# Refining a minibinder against an M20/M25/M40 family metallo-hydrolase

The starting design is a 72-residue minibinder with no settled position on its target, an M20/M25/M40 family metallo-hydrolase from Eubacteriales (possibly one domain of it). All structures and outcomes here are computed, and none has experimental support.

Target: MWEECRALQEYIVGLRRDLHQIPEVGKDLPETSAYVAAELDKIGIPYVRSEKDSGILAVIQGGKPGKTICLRVDMDALAITEATGLPFASRHVGCMHACGHDTHTAMLLGAGKVLWAHKDELDGTVRLMFQTAEEQSRGAEIMIENLN

Starting binder: GVYIDKDGNIIIKAGDSYADFIEALYDVLVKAGLLPDKPDKKFKVKSDKYILEVEASPDGYIITLKSIKRDQ

This is the structural model for those sequences.
Amino acid sequence: MWEECRALQEYIVGLRRDLHQIPEVGKDLPETSAYVAAELDKIGIPYVRSEKDSGILAVIQGGKPGKTICLRVDMDALAITEATGLPFASRHVGCMHACGHDTHTAMLLGAGKVLWAHKDELDGTVRLMFQTAEEQSRGAEIMIENLN
Amino acid sequence: GVYIDKDGNIIIKAGDSYADFIEALYDVLVKAGLLPDKPDKKFKVKSDKYILEVEASPDGYIITLKSIKRDQ
């Protein structure tokens, strides 16, 4: 079990680097949500897409009764031009993952992979919640929170 | 490791690698008894870079992953 988590380091790094290249802002994140959905399909985790935005809710039903625990991340990026020169820098002019949401999304996918593989050991249900931007509607607040 | 900070929060300290943090998160979820019954902000899972912020919902918990330090 813990060995599986440690083996996921390179997997998560790869996902993060892919997501970093396709930053999107607002409620409509077509490339980001398609990437997340494709990865959930590869793992086999059932999910639904939001009807109102690009949000995704995946559900891992455990083998035993218990509480519902929702793990939540934001998928959206900021309207900031990336000048880092990284090999995985943004390919979307004027957009960058400056708040680390690419990392959070990749980590949640990695967590989901491990939880799915061992779902029969879980007490209750785990929901994986990939959200779109409340942060776009609060643009100035998003810039202030870049440090978080 | 597990400790209690000066504000009374239960802190589960994790390593800074992505895998170390996922391992700590999984351990919390499998050992659900580590989650407090009272849903204020007295329970966190954190590393030097990341934190899980926990809030209650009617049927369980909502746990939000956030950064403390900017990831490179």
């Amino acid at each position: 079990m813990w060995e599986e988590c440690r083996a996921l380091q390179e997997y998560i790094v790869g996902l993060r680097r892919d997501l970093h290249q396709i930053p999107e802002v607002g409620k409509d994140l077509p490339e980001t949500s398609a990437y997340v959905a494709a990865e959930l399909d590869k793992i086999g985790i059932p999910y639904v897409r939001s009807e109102k935005d690009s949000g995704i809710l995946a559900v891992i039903q455990g083998g035993k009764p218990g509480k519902t625990i929702c793990l939540r991340v934001d998928m959206d990026a900021l309207a900031i031009t990336e000048a880092t020169g990284l090999p995985f820098a943004s390919r979307h002019v004027g957009c960058m993952h400056a708040c680390g949401h690419d990392t959070h999304t990749a980590m949640l996918l990695g967590a989901g992979k491990v939880l799915w593989a061992h779902k029969d050991e879980l007490d209750g249900t785990v929901r994986l919640m990939f959200q779109t931007a409340e942060e776009q509607s609060r643009g100035a607040e998003i810039m202030i929170e870049n440090l978080n | 490791g597990v400790y209690i900070d000066k504000d009374g929060n239960i802190i589960i300290k994790a390593g800074d690698s992505y895998a170390d943090f996922i391992e700590a998160l999984y351990d919390v979820l499998v050992k659900a008894g580590l989650l407090p019954d009272k849903p204020d902000k007295k329970f966190k899972v954190k590393s030097d870079k990341y934190i899980l912020e926990v809030e209650a919902s009617p049927d369980g918990y909502i746990i939000t992953l956030k950064s403390i330090k900017r990831d490179q």

Each trial edits the working design, the best so far. Residues are the binder's unless assigned to the target.

## Trial 1

The edits are tyrosine 50 to tryptophan and isoleucine 62 to valine, on neighboring strands. Predicted affinity matches the working design, which stays unchanged. The binder still finds no reliable pose.

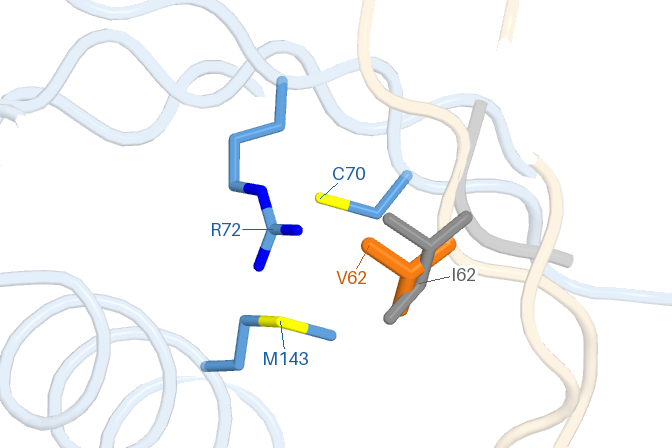
Isoleucine 62 to valine with target Cys70, Arg72 and Met143, showing the old side chain in gray, the new in orange and the target in blue. The close-ups each come from a single predicted structure, whose polar contacts are dashed; only those that persist from model to model count as bonds in the text.

## Trial 2

This trial changes lysine 13 to glutamate in a loop, and tyrosine 26 to isoleucine and glycine 33 to methionine in the helix. Together they are predicted to improve binding, and all are kept. The binder now settles, with Ile26 against target Val114 and Leu115, and Met33 against target Ile69 and residues 122 to 126. Glu13 makes no lasting contact. The hydrophobic pair plausibly anchors the helix, though no edit is tested alone.

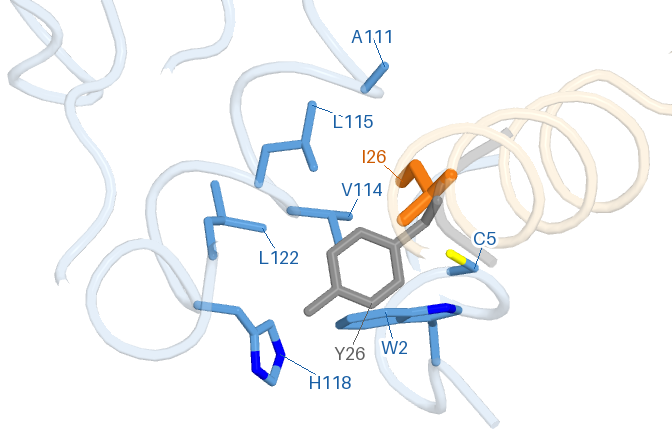
Tyrosine 26 to isoleucine with target Ala111, Val114 and Leu115.

## Trial 3

The edit is glutamate 23 to serine, where the helix grazes target Met1 and Cys5. The predicted effect on complex formation is negligible, and glutamate stays. Serine makes no stable contact, suggesting that there was little to lose.

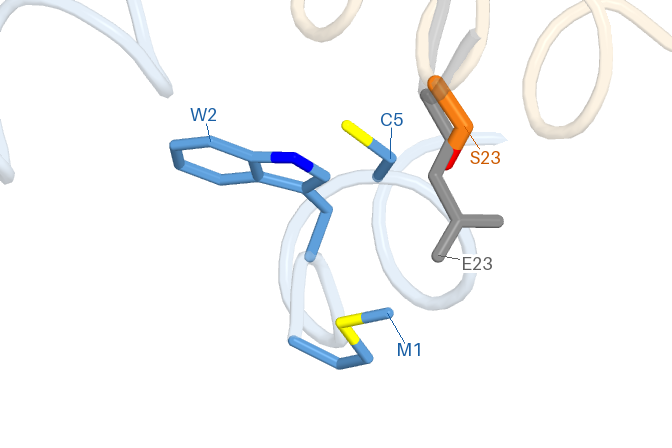
Glutamate 23 to serine with target Met1, Trp2 and Cys5.

## Trial 4

The edits are alanine 19 to glutamate, phenylalanine 21 to arginine and tyrosine 50 to valine. Ala19 touches target Gln9, both aromatic rings meet target Met107, and Tyr50 also reaches target Thr103. Introduced together, the edits loosen predicted binding and are dropped. The binder loses its defined pose. Charge at a hydrophobic contact may be responsible, but the three effects cannot be separated.

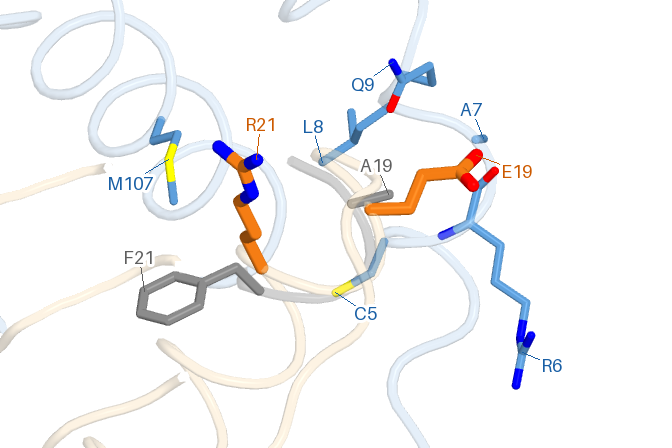
Alanine 19 to glutamate and phenylalanine 21 to arginine with target Gln9 and Met107.

## Trial 5

The edit is glutamate 23 to phenylalanine, again beside target Met1 and Cys5. Computed affinity is about level, so glutamate remains. The ring lies against target Cys5 and Leu8, but extra contact at this apparently tolerant position brings no clear benefit.

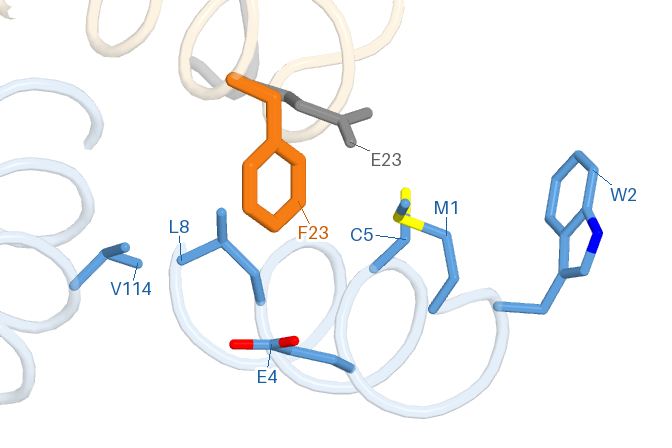
Glutamate 23 to phenylalanine with target Cys5 and Leu8.

## Trial 6

The edit is tyrosine 50 to arginine, replacing a ring that rests on target Thr103 and Met107. It is expected to make little difference to binding and is not kept. Arginine still reaches target Met107, perhaps using its long hydrocarbon stem in place of the ring.

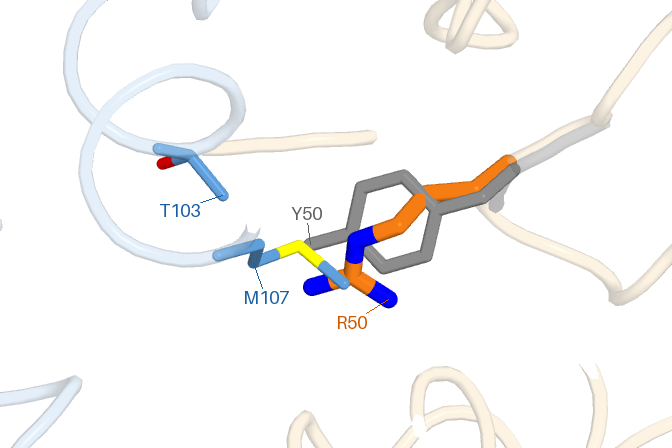
Tyrosine 50 to arginine with target Thr103 and Met107.

## Trial 7

The edit is leucine 29 to valine, at a helix position touching target Ile69, Leu71, Leu115 and Val126. The predicted result is a gain, and Val29 joins the working design. Valine retains only target Ile69 and Leu71. Fewer contacts can be better: the shorter side chain may let the helix sit more comfortably.

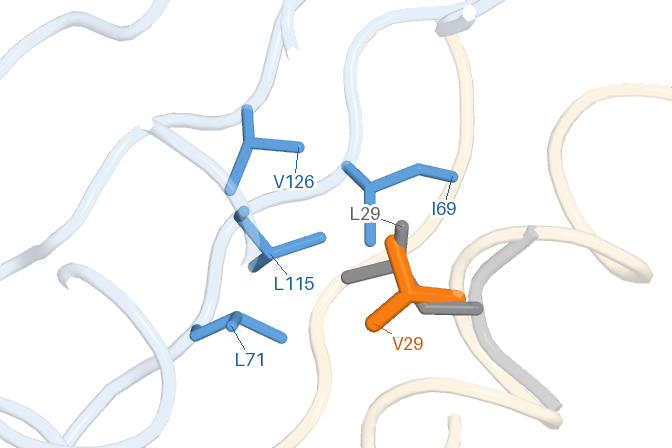
Leucine 29 to valine with target Ile69, Leu71, Leu115 and Val126.

## Trial 8

The edits are isoleucine 22 to leucine, valine 29 to leucine and leucine 65 to isoleucine. Ile22 contacts target Ile12, Met107, Gly110 and Ala111, while Val29 meets target Ile69 and Leu71. Leu65, in a loop, touches target Val73, His104 and Met107.

Built into the working design, the set weakens modelled binding and is discarded. Leu22 trades target Ile12 and Met107 for Cys5, Ile65 keeps the old contacts, and Leu29 regains its wider reach. Undoing trial 7 may explain part of the loss.

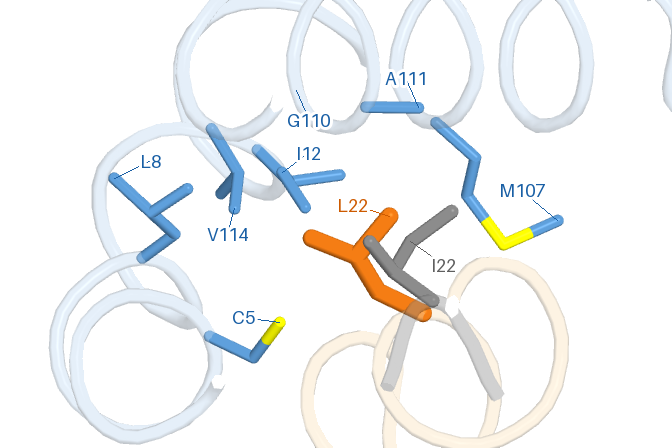
Isoleucine 22 to leucine with target Cys5, Ile12, Met107 and Ala111.

## Trial 9

The edit is alanine 32 to leucine, where the helix brushes target Lys67 and Ile69. Predicted affinity is essentially unchanged, and alanine stays. Leucine makes equally faint contact, so the added bulk seems to find nothing to fill.

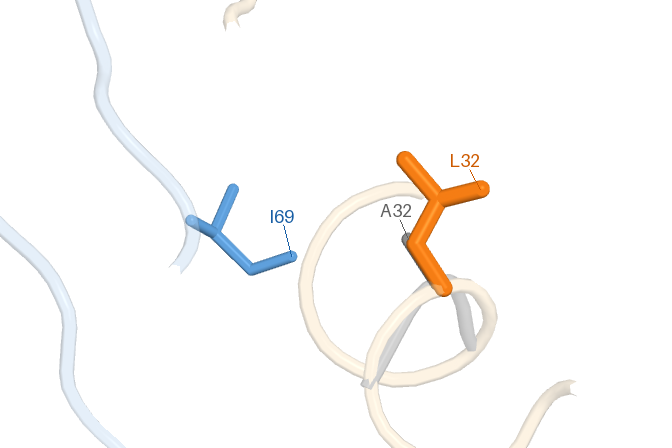
Alanine 32 to leucine with target Ile69.

## Trial 10

The edit is serine 67 to alanine, in a loop that hydrogen-bonds to target His104. Predicted binding is about the same, and serine is retained. Alanine gives up that bonding and only skims target Cys99 and His104. Hydrogen bonds often add little when water can replace them, which may apply here.

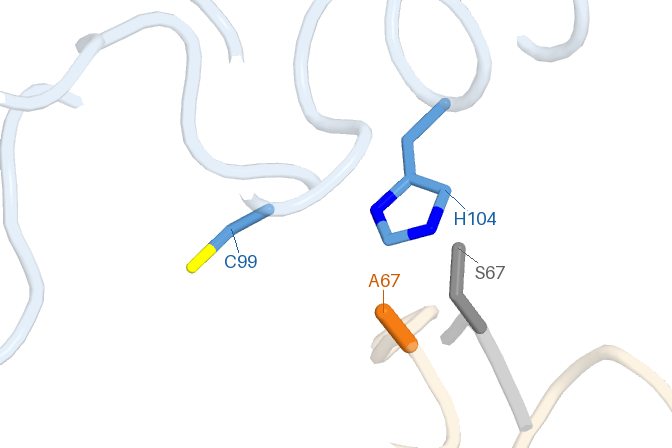
Serine 67 to alanine with target Cys99 and His104.

## Trial 11

The edits are phenylalanine 21 to leucine and leucine 25 to phenylalanine, at helix positions touching target Met107 and Leu71 respectively. The computed consequence is a loss, and neither is kept. Both new residues meet target Met107, and position 25 leaves target Leu71. The ring may fit poorly there, although shrinking residue 21 could also matter.

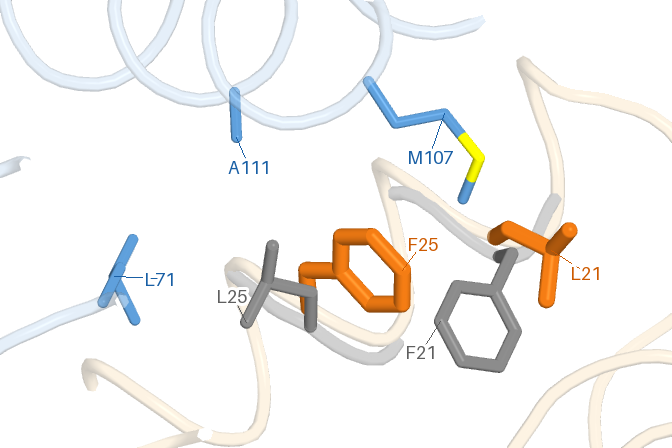
Phenylalanine 21 to leucine and leucine 25 to phenylalanine with target Leu71 and Met107.

## Trial 12

The edit is threonine 64 to aspartate, on a strand where threonine hydrogen-bonds to target Arg72. In the working design it tightens predicted binding, and it is carried forward. Asp64 forms a salt bridge with that arginine, so complementary charge is the likely reason. Salt bridges also appear from Asp20 to target Arg6 and from Asp59 to target Arg127.

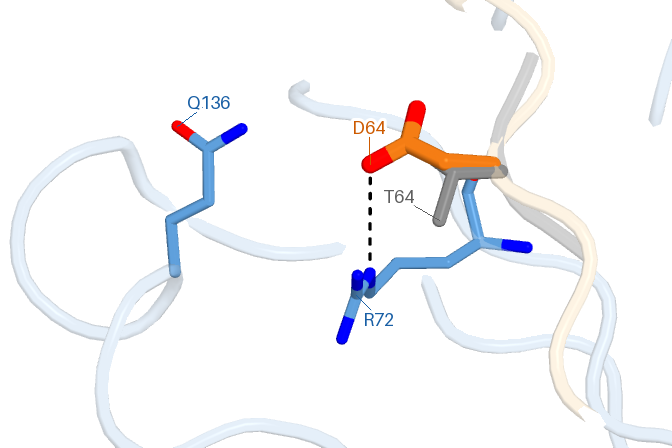
Threonine 64 to aspartate with target Arg72 and Gln136.

## Trial 13

The edits are tyrosine 50 to asparagine and leucine 65 to isoleucine. Tyr50 now has no persistent target contact, while Leu65 touches target Val73 and Leu108 and pairs its backbone with target Arg72. Predicted affinity falls sharply, and both edits are dropped. Asn50 also makes no contact, and Ile65 keeps its partners and adds target His104. Salt bridges to target Arg6 disappear, but contacts at the edited positions do not explain the fall.

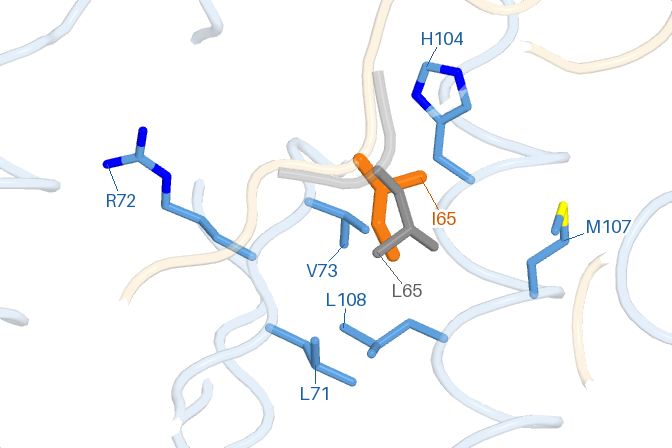
Leucine 65 to isoleucine with target Arg72, Val73, His104 and Leu108.

## Trial 14

The edits are glutamate 23 to histidine and leucine 25 to isoleucine. Glu23 now touches target Cys5 and forms a salt bridge with target Arg6, while Leu25 rests on target Leu71. The pair is predicted to improve binding and enters the working design. His23 lies against target Met1, Trp2 and Cys5, and Ile25 keeps target Leu71. Better helix packing may outweigh the lost charge pairing, though neither edit can be credited alone.

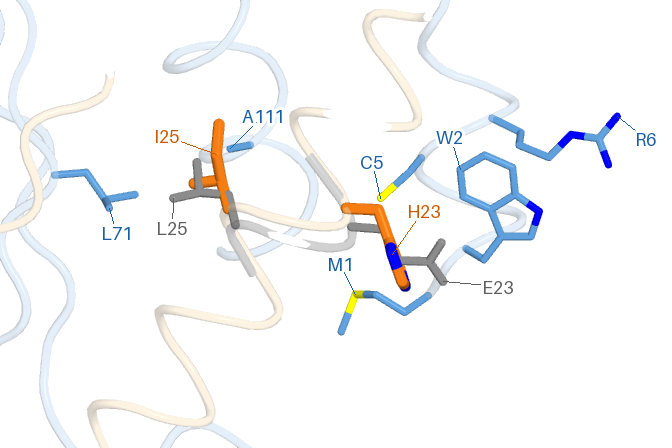
Glutamate 23 to histidine and leucine 25 to isoleucine with target Met1, Trp2, Cys5 and Leu71.

## Trial 15

The edit is leucine 65 to isoleucine alone, at a residue now touching target Leu71, Val73 and Leu108. The predicted complex is about as favorable, and leucine stays. Isoleucine exchanges target Leu108 for His104 and preserves the backbone bond to target Arg72. This tolerance points toward Asn50 as the problem in trial 13.

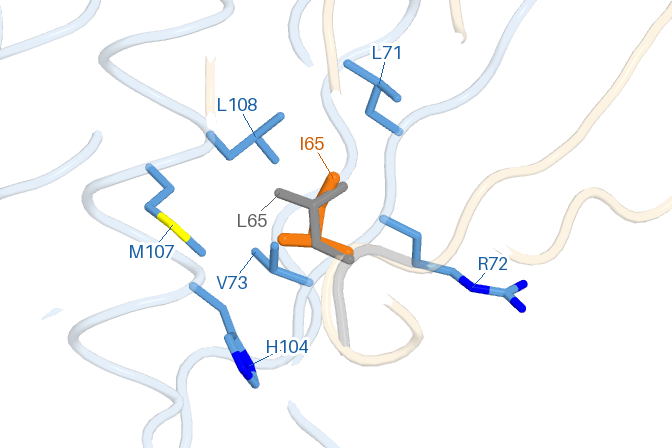
Leucine 65 to isoleucine with target Leu71, Val73, His104 and Leu108.

## Trial 16

The edits are leucine 34 to lysine and lysine 38 to serine. Leu34 grazes target Asp123, and Lys38, in a loop, has no regular partner. Together they preserve modelled binding and are not adopted. Lys34 forms no salt bridge with the aspartate and Ser38 stays unengaged, suggesting that both positions are peripheral.

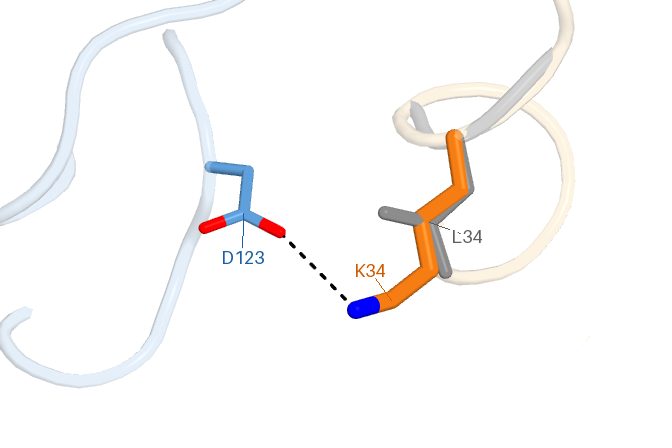
Leucine 34 to lysine with target Asp123.

## Trial 17

The edits are valine 29 to leucine and tyrosine 50 to asparagine. Val29 touches target Ile69 and Leu71, while Tyr50 has no firm contact. Computed affinity is far lower, and both edits are discarded. Leu29 again reaches target Leu115 and Val126, and Ile22 loses target Cys5 and Ile12. Leucine was already less favored at 29, but both large losses share Asn50. Asparagine generally suits strands poorly and may unsettle the binder's own sheet.

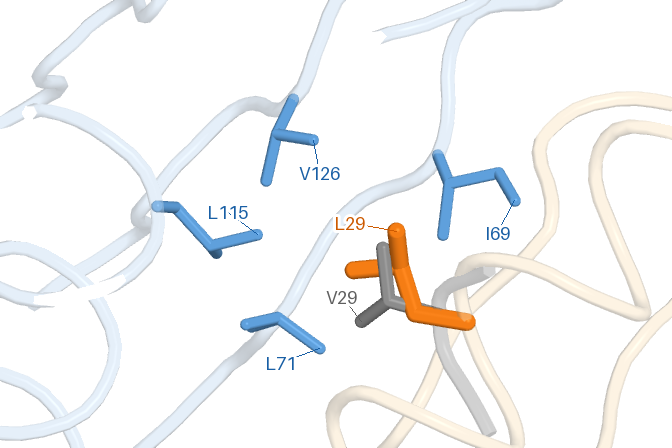
Valine 29 to leucine with target Ile69, Leu71, Leu115 and Val126.

## What this target wants

The best design comes from trial 14 and carries Glu13, His23, Ile25, Ile26, Val29, Met33 and Asp64. It has a confidently modelled interface and is predicted to bind far better than the start.

Final binder: GVYIDKDGNIIIEAGDSYADFIHAIIDVVVKAMLLPDKPDKKFKVKSDKYILEVEASPDGYIIDLKSIKRDQ

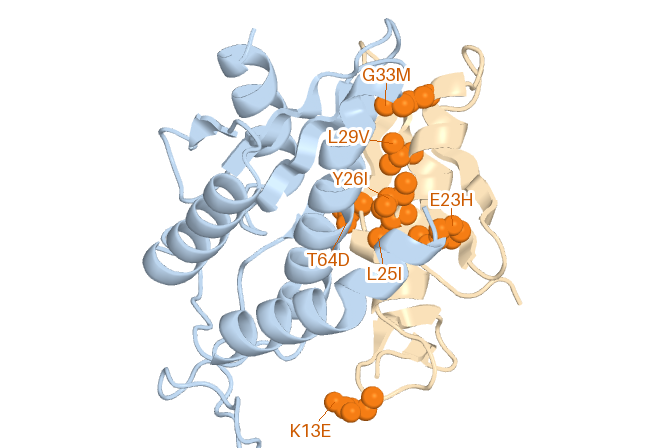
The final complex, with the target in pale blue, the binder in pale orange and side chains that differ from the start as orange spheres.

The predictions favor a helix with a closely fitted hydrophobic face. Tyr18, Phe21 and Ile22 gather around target Met107, Ile26 covers target Val114 and Leu115, and Ile25, Val29 and Met33 follow target Leu71 and Ile69. His23 meets the target's first residues, although position 23 tolerates varied side chains.

They also favor a strand running alongside the target's own. Asp59, Tyr61, Ile63 and Leu65 make backbone hydrogen bonds with target Thr68, Cys70 and Arg72. Aspartate at 64 complements target Arg72, and either leucine or isoleucine serves at 65.

The predictions argue against enlarging Val29 to leucine and, less directly, against asparagine at 50. Charges at 19 and 21 and a ring at 25 are suspect, though tested only in combinations. The edits tried at 32, 34, 38 and 67 offer no expected gain.